# Designing a minibinder against 4-carboxymuconolactone decarboxylase

One tryptophan stands apart on this target. It sits in a loop, while the rest of the binding site is built from helices. The target is 4-carboxymuconolactone decarboxylase, an enzyme from the bacterial breakdown of aromatic compounds, and the binder is a minibinder of 88 residues.

Target sequence: MADHIDKNERFEQGMKTRRSVLGDAHVDRAQTMTSGFDQPFQQLITEAAWGTVWSGNHWTKRERSMVTIALLAALGQDEELAMHVRATANTGATEADIREALLHVAIYAGVPAANHAFKIAKLALASMKADSSPDNSGTNNSGDGEESWLGKSEQRG

Starting binder sequence: MSFVELFLEAVGDVDDLTPEDARAFASIMKAFFSPKQRAAIASEFAYFFDGPNAEEFEEKLFAQMENPGYLEEFKEILRLLKEELAEQ

Structure prediction before any mutation:
Amino acid sequence: MADHIDKNERFEQGMKTRRSVLGDAHVDRAQTMTSGFDQPFQQLITEAAWGTVWSGNHWTKRERSMVTIALLAALGQDEELAMHVRATANTGATEADIREALLHVAIYAGVPAANHAFKIAKLALASMKADSSPDNSGTNNSGDGEESWLGKSEQRG
Amino acid sequence: MSFVELFLEAVGDVDDLTPEDARAFASIMKAFFSPKQRAAIASEFAYFFDGPNAEEFEEKLFAQMENPGYLEEFKEILRLLKEELAEQ
């Protein structure tokens, strides 16, 4: 009997896994930016990275995040590193996990690479906290419901 | 906590921030935030650094710096970041 694992099933599993790791908003934006020029590459990555590597069952998503973060940090891939730090909200890797991964980078890829990666990771972590900001709503302006920082002087921390 | 305050905590040693870091930060923020969100973040920077309490806020930053001579360079880096965030 011929192999019945087809590319549609691997692609659909890959998209499901990708959304579970990176979040729907990220994937939706990435899809709007795909063109005929890069569509075959995006399909390859969805099937291989997400449908095969990330869809394996030996490691958890948390463990995969720590490995991915360390590799991207060591390679100086700033935007991808930041994306995968934000993805830890979905994969379950903690700030302590991220810290330990970057400490390994310091030892095996070099202190300058790790120092830079810590800056990127800190920014990514800050951006995650900003996503819960009251000003991220698309709701109607009620005039008084906006949490403007104009009145936040009392919370000088 | 405001994004500006979170950003300053994340940067840590403000004396170590470079224009290249600011460009990388802006690129990352453009990848993750909508234009509306980036405008709100830029407004927070303006509130803290150009608003009525700017001198007090700068004095707090100045007191934390290992090399106070970097304050003007840091302000220039923040200005570059705000400009990058305001671009569409």

That tryptophan is W149. Around it, the target's helices offer nonpolar surface (A82, I120, L123, A126, A130), positive charge (R29, R86, K119, K122, K129) and negative charge (D78, E79, D131). In the starting design, the binder's S2 packs against W149, its D21 forms a salt bridge with K119, and F25, I28, M29, F32 and F33 supply most of the nonpolar contact.

All structures and outcomes here are computed, and no experiment has checked them. Each variant is compared with the parent, meaning the best design so far.

## I to Q at position 28

Position 28 lies in binder helix 2. What happens when its aliphatic side chain gives way to a polar amide of greater length?

Result: The variant is inferior by the score, and the parent stays. In the parent, I28 packs against the target's D78, E79, A82, I120 and L123. The model finds no placement of the variant it trusts, so no new contacts can be read. A likely reason is that a polar amide is a poor partner for the nonpolar part of this patch.

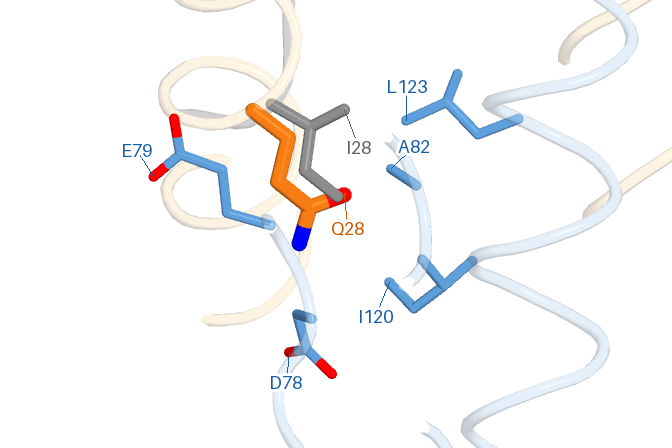
I to Q at position 28, with the variant laid onto the earlier design's pose: old side chain gray, new one orange, and target residues D78, E79, A82, I120 and L123 blue. In every panel, a dashed line is a polar contact in that particular model; the text counts only contacts that most of the models share.

## F to H at position 7 and F to M at position 25

Two aromatic residues change together, F7 in helix 1 and F25 in helix 2. Can a smaller polar ring and a flexible thioether chain stand in for them?

Result: Predicted binding is reduced, so the parent is kept. F25 packs against the target's K119, I120 and L123, whereas F7 has only marginal contact with L123. The variant's pose is too uncertain to show what replaces these contacts. Losing nonpolar aromatic surface may be the cause, but the pair was tested together and neither mutation can be blamed alone.

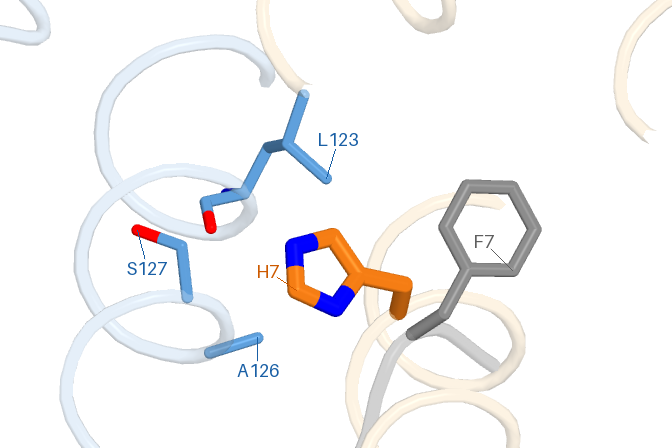
F to H at position 7, with the variant laid onto the earlier design's pose, near target residues L123, A126 and S127.

## F to I at position 33

F33 sits in the loop after helix 2. Does this position need a ring, or will a branched aliphatic side chain do?

Result: The variant ranks lower, and the parent does not change. F33 packs against S127 and A130 of the target, and the model offers no dependable pose with I33. Both side chains are nonpolar, so the inference is that the aromatic ring itself, or its size, matters here.

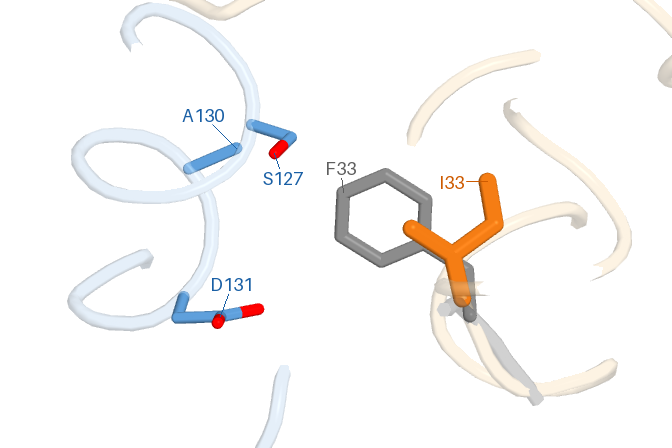
F to I at position 33, with the variant laid onto the earlier design's pose, near target residues S127, A130 and D131.

## F to Q at position 7 and E to Q at position 44

One mutation puts an amide in place of a ring in helix 1. The other removes a negative charge from helix 3. How does the pair fare?

Result: By the score this variant is inferior, and the parent remains. Neither original residue does much at the interface: F7 grazes the target's L123 and E44 grazes W149. With no reliable pose for the variant, the contacts give little explanation. Lost nonpolar surface at position 7 is one possibility, but the two effects cannot be separated.

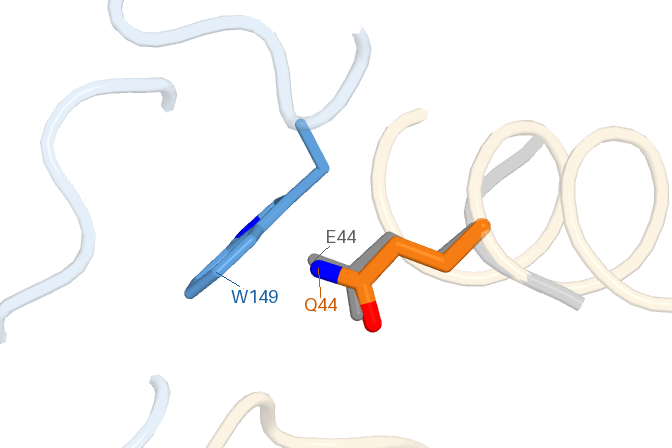
E to Q at position 44, with the variant laid onto the earlier design's pose, near target residue W149.

## D to N at position 21

D21 is in helix 2. N is nearly the same size but carries no charge. Does the charge matter?

Result: Predicted binding is reduced, and the parent holds its place. D21 makes a salt bridge with the target's K119, which neutral N21 cannot do. No trustworthy pose emerges for the variant. Since size barely changes, the missing negative charge is the likeliest reason.

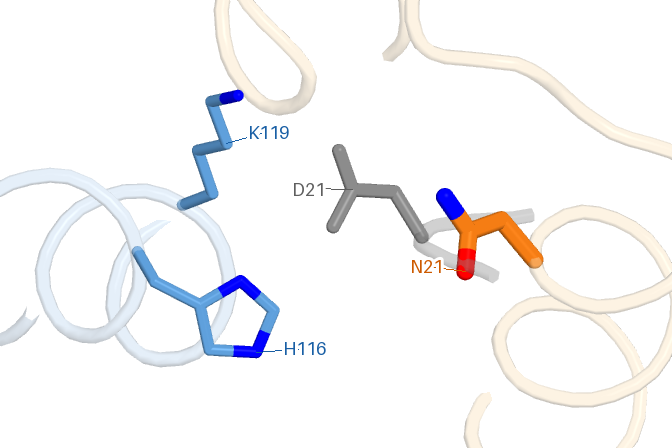
D to N at position 21, shown with target residues H116 and K119.

## S to W at position 2 and I to W at position 28

Here a large aromatic side chain enters at two places, the N-terminal loop and helix 2. Is more surface an advantage?

Result: The variant ranks lower than the parent, which is retained. S2 packs against the target's W149, and I28 against D78, E79, A82, I120 and L123. The model does not settle on a pose for the double variant. W may simply be too large for the space I28 occupies, though the change at position 2 could also contribute.

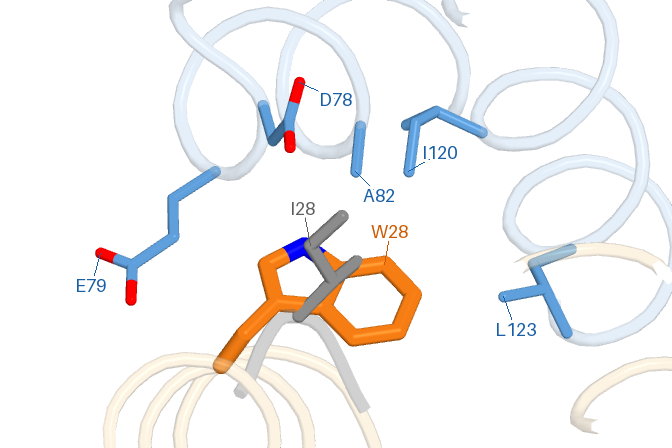
I to W at position 28, shown with target residues D78, E79, A82, I120 and L123.

## I to N at position 28

This mutation returns to helix 2 with a shorter amide than Q. Does a compact polar side chain suit the position?

Result: No, the score places it below the parent, which carries on unchanged. The same five target contacts of I28 are at stake, and again the variant lacks a confident placement. Q and N differ in length but share polarity, which suggests that polarity is the problem they have in common.

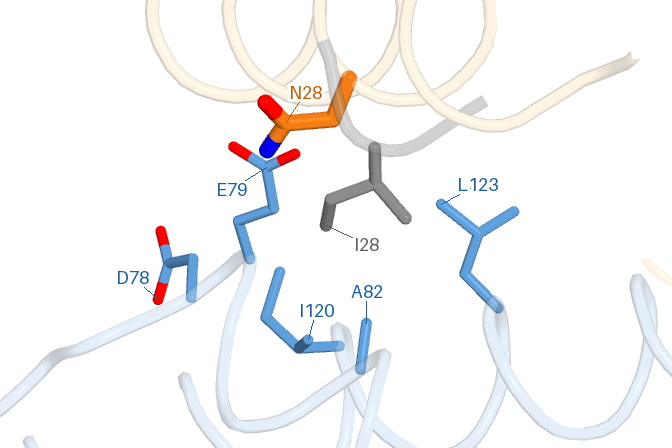
I to N at position 28, with the variant laid onto the earlier design's pose, near target residues D78, E79, A82, I120 and L123.

## E to D at position 44

In helix 3, the negative charge is kept and the side chain shortened. Does the length matter?

Result: Predicted binding is essentially unchanged, and the parent is not replaced. The pose shifts: E44 has slight contact with the target's W149, while D44 has equally slight contact with G138 and T139. Trading one weak contact for another, with the charge preserved, plausibly explains the flat outcome.

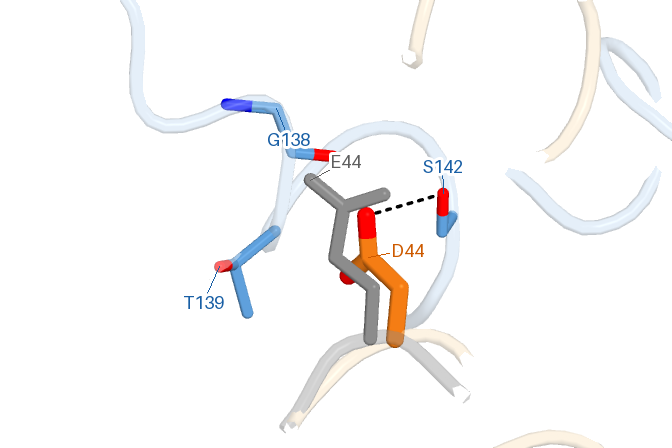
E to D at position 44, with the old binder laid onto the new pose, near target residues G138, T139 and S142.

## F to Y at position 57

Position 57 is in helix 4 and has no steady contact with the target. Can adding a hydroxyl there affect the interface?

Result: The variant ranks higher and becomes the new parent. Y57 still has no steady target contact, so any benefit is indirect. The pose shifts, and elsewhere V11 now packs against K122, D13 forms a salt bridge with K122, and L17 packs against K119. These gains fit the better ranking, but the contacts do not show why this mutation would bring them about.

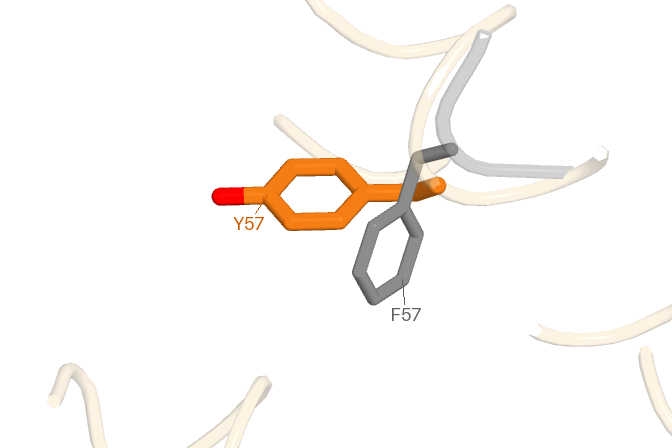
F to Y at position 57, with the old binder laid onto the new pose; no target residue is close enough to be drawn.

## F to Y at position 33

Back in the loop after helix 2, the ring is kept and a hydroxyl added. What does one polar group change?

Result: The variant is far superior by the score, and it becomes the parent. In the previous parent, F33 packs against the target's W149. Y33 keeps that contact, also packs against S127 and D131, and forms a hydrogen bond with D131. The backbone of M1 gains a hydrogen bond to N136 as well. The likely reason is that Y combines aromatic surface with a polar group that D131 can engage.

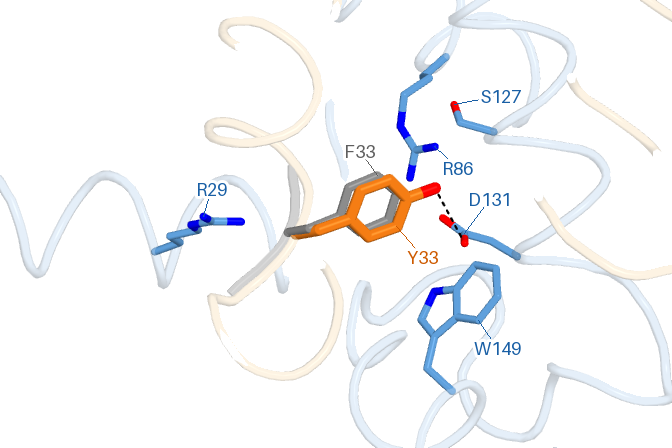
F to Y at position 33, shown with target residues R29, R86, S127, D131 and W149.

## Y to R at position 47

Y47, in helix 3, has no steady contact with the target. Does a long, positively charged side chain find one?

Result: Predicted binding is about the same, so the parent stays. R47 makes no steady contact either. The pose shifts, however: V14 gains packing against K119 and K122, while F3 and Y33 both lose W149. The gains and losses may roughly cancel.

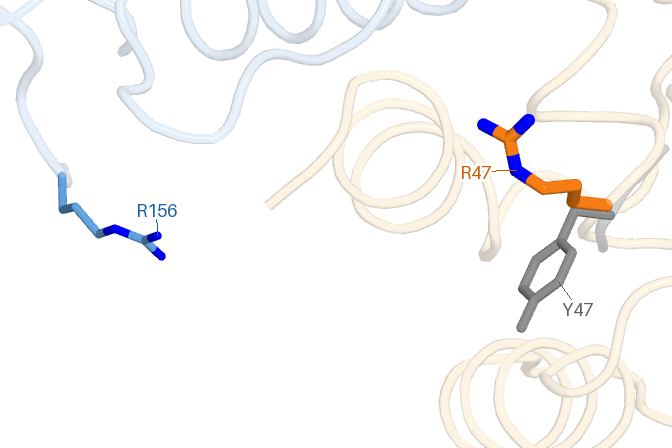
Y to R at position 47, shown with target residue R156.

## A to L at position 10, I to V at position 28, A to S at position 31 and K to E at position 60

Four mutations arrive together, in helices 1, 2, 2 and 4. Three change size or polarity modestly, and the last reverses a charge. What is the net effect?

Result: The variant is inferior, and the parent is kept. Most local contacts survive or grow. L10 adds L125 and A126 to the K122 contact, V28 keeps all five partners of I28, and S31 packs against E79 with a backbone hydrogen bond to R29. Position 60 touches nothing steadily before or after. Elsewhere, M1 loses its hydrogen bond to N136 and Y33 loses W149. Those losses may count, but the contacts do not identify the responsible mutation.

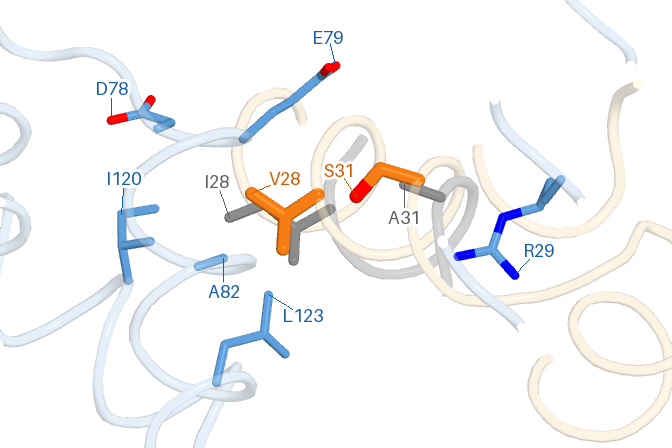
I to V at position 28 and A to S at position 31, shown with target residues R29, D78, E79, A82, I120 and L123.

## F to Y at position 7 and D to N at position 16

A hydroxyl is added in helix 1, and a negative charge is removed from the loop that follows. Which contacts survive?

Result: Predicted binding is greatly reduced, and the parent remains. Y7 packs against L123 just as F7 does. D16 has a hydrogen bond to N115, a salt bridge with K119 and a backbone hydrogen bond to K119; N16 keeps only the last. D13 also loses its salt bridge with K122, while the backbone of M1 gains a hydrogen bond to D135. The lost charge pairing is a probable reason, though the mutations were not tested apart.

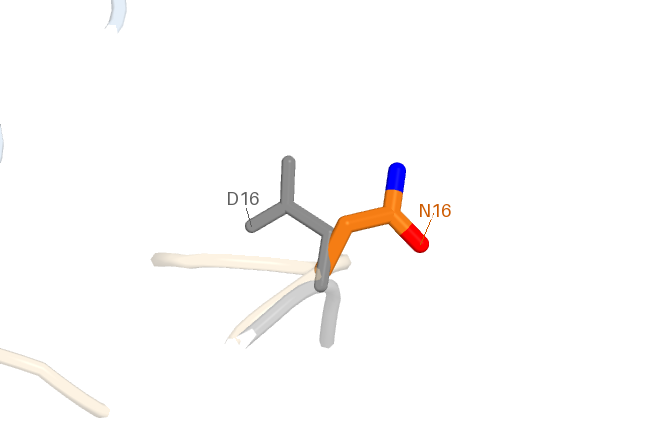
D to N at position 16, with the old binder laid onto the new pose; no target residue is close enough to be drawn.

## K to L at position 36 and I to E at position 41

Helix 3 exchanges a charged residue for a nonpolar one, and a nonpolar residue for a charged one. Does the new arrangement suit the target?

Result: The variant ranks far lower, leaving the parent in place. K36 packs against the target's L150 and I41 against W149, and the variant yields no pose firm enough to interpret. Putting a charge where I41 meets a large aromatic residue is a plausible cause, but the change at position 36 cannot be excluded.

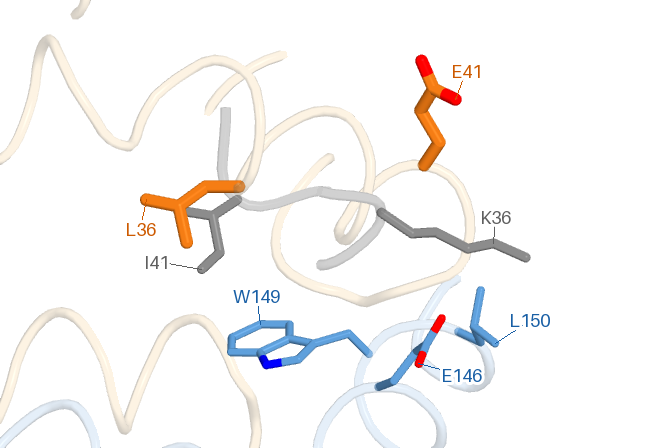
I to E at position 41 and K to L at position 36, with the variant laid onto the earlier design's pose, near target residues E146, W149 and L150.

## Y to L at position 33

The parent's Y33 now loses both ring and hydroxyl, leaving an aliphatic side chain. How much rests on them?

Result: By the score the variant is far inferior, and the parent is unchanged. Y33 packs against S127, D131 and W149 and hydrogen-bonds to D131. L33 has no steady target contact, and the pose shifts. L offers neither aromatic surface nor a polar group, which probably accounts for much of the drop.

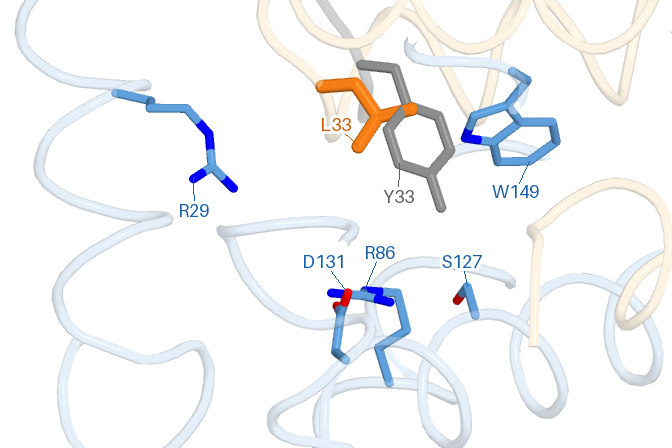
Y to L at position 33, shown with target residues R29, R86, S127, D131 and W149.

## L to A at position 6 and S to R at position 27

Helix 1 loses bulk while helix 2 gains a long, positive side chain. Where does this pair land?

Result: The variant is superior and becomes the new parent. L6 packs against K129 and A130, and A6 against A126 and K129. S27 has a hydrogen bond to E79, which R27 replaces with a salt bridge to D78. In the shifted pose, E9 gains a salt bridge with K129 and V14 packs against K122, while Y33 loses W149. The added charge pairing may help, but the mutations' shares are unknown.

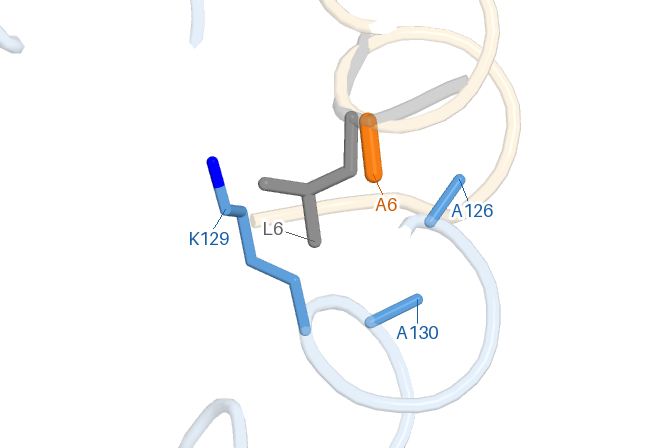
L to A at position 6, with the old binder laid onto the new pose, near target residues A126, K129 and A130.

## A to D at position 10, M to L at position 29, Y to D at position 47 and N to D at position 53

Three mutations introduce negative charge, in helix 1, helix 3 and a loop. The fourth exchanges one nonpolar side chain for another in helix 2. What do they do together?

Result: Predicted binding is improved, and this variant becomes the parent. A10 packs against K122 only. D10 packs against K122, A126 and K129, forms a salt bridge with K129 and hydrogen-bonds to the backbone of A126. L29 keeps M29's contact with L123, and positions 47 and 53 have no steady contact before or after. The pose shifts and V14 gains K119. The new charge pairing at position 10 is the clearest candidate, but it was not isolated.

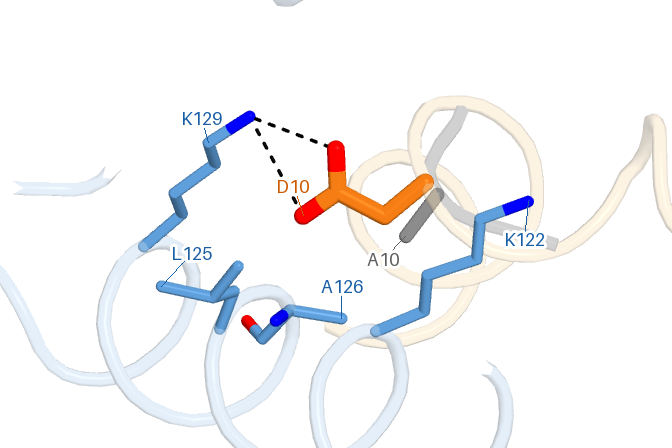
A to D at position 10, shown with target residues K122, L125, A126 and K129.

## The best design and what this target wants

The last parent is the best design found, and it ranks far above the start.

Final binder sequence: MSFVEAFLEDVGDVDDLTPEDARAFARILKAFYSPKQRAAIASEFADFFDGPDAEEYEEKLFAQMENPGYLEEFKEILRLLKEELAEQ

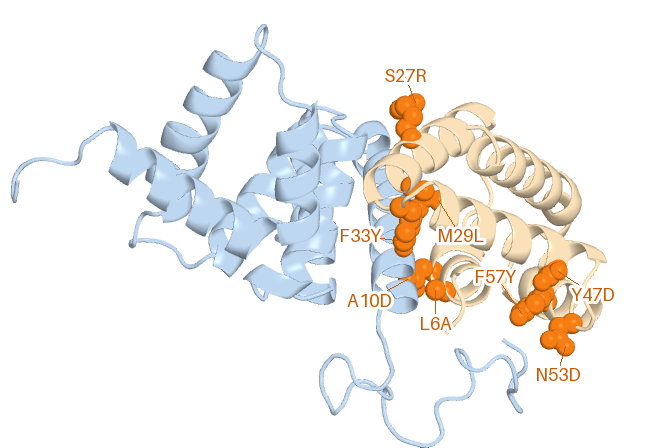
The whole final complex, with the target pale blue, the binder pale orange, and the side chains that differ from the start as orange spheres.

The predictions favor a binder that pairs a nonpolar center with well-placed charges. At position 28, I is the side chain to keep: Q and N each rank lower alone, and W and V rank lower in combinations. Nearby, F25, L29 and F32 provide further nonpolar contact with the target's helices.

Position 33 calls for Y. It outranks F by a wide margin, and replacing it with L is costly, as the loss of both ring and hydroxyl would suggest. In the final model Y33 packs against S127 and D131 and hydrogen-bonds to D131. It no longer touches W149, so that contact does not appear essential.

The target's lysines favor negative charge on the binder. D21 and D16 both pair with K119, D13 with K122 and D10 with K129. Neutralizing D21 alone lowers the ranking; the evidence for D16 and D10 comes from combined mutations and is less certain. On the other side, R27 suits the acidic pair D78 and E79, with the same reservation.

What to avoid, then, is polar amides at position 28, aliphatic side chains at position 33, and loss of the charge at position 21. Changes at position 7 also deserve caution, since H, Q and Y all appeared in lower-ranking variants, though never alone. Finally, F to Y at position 57 shows that a residue without steady target contact can still shift the predicted pose and ranking, so such positions are worth testing too.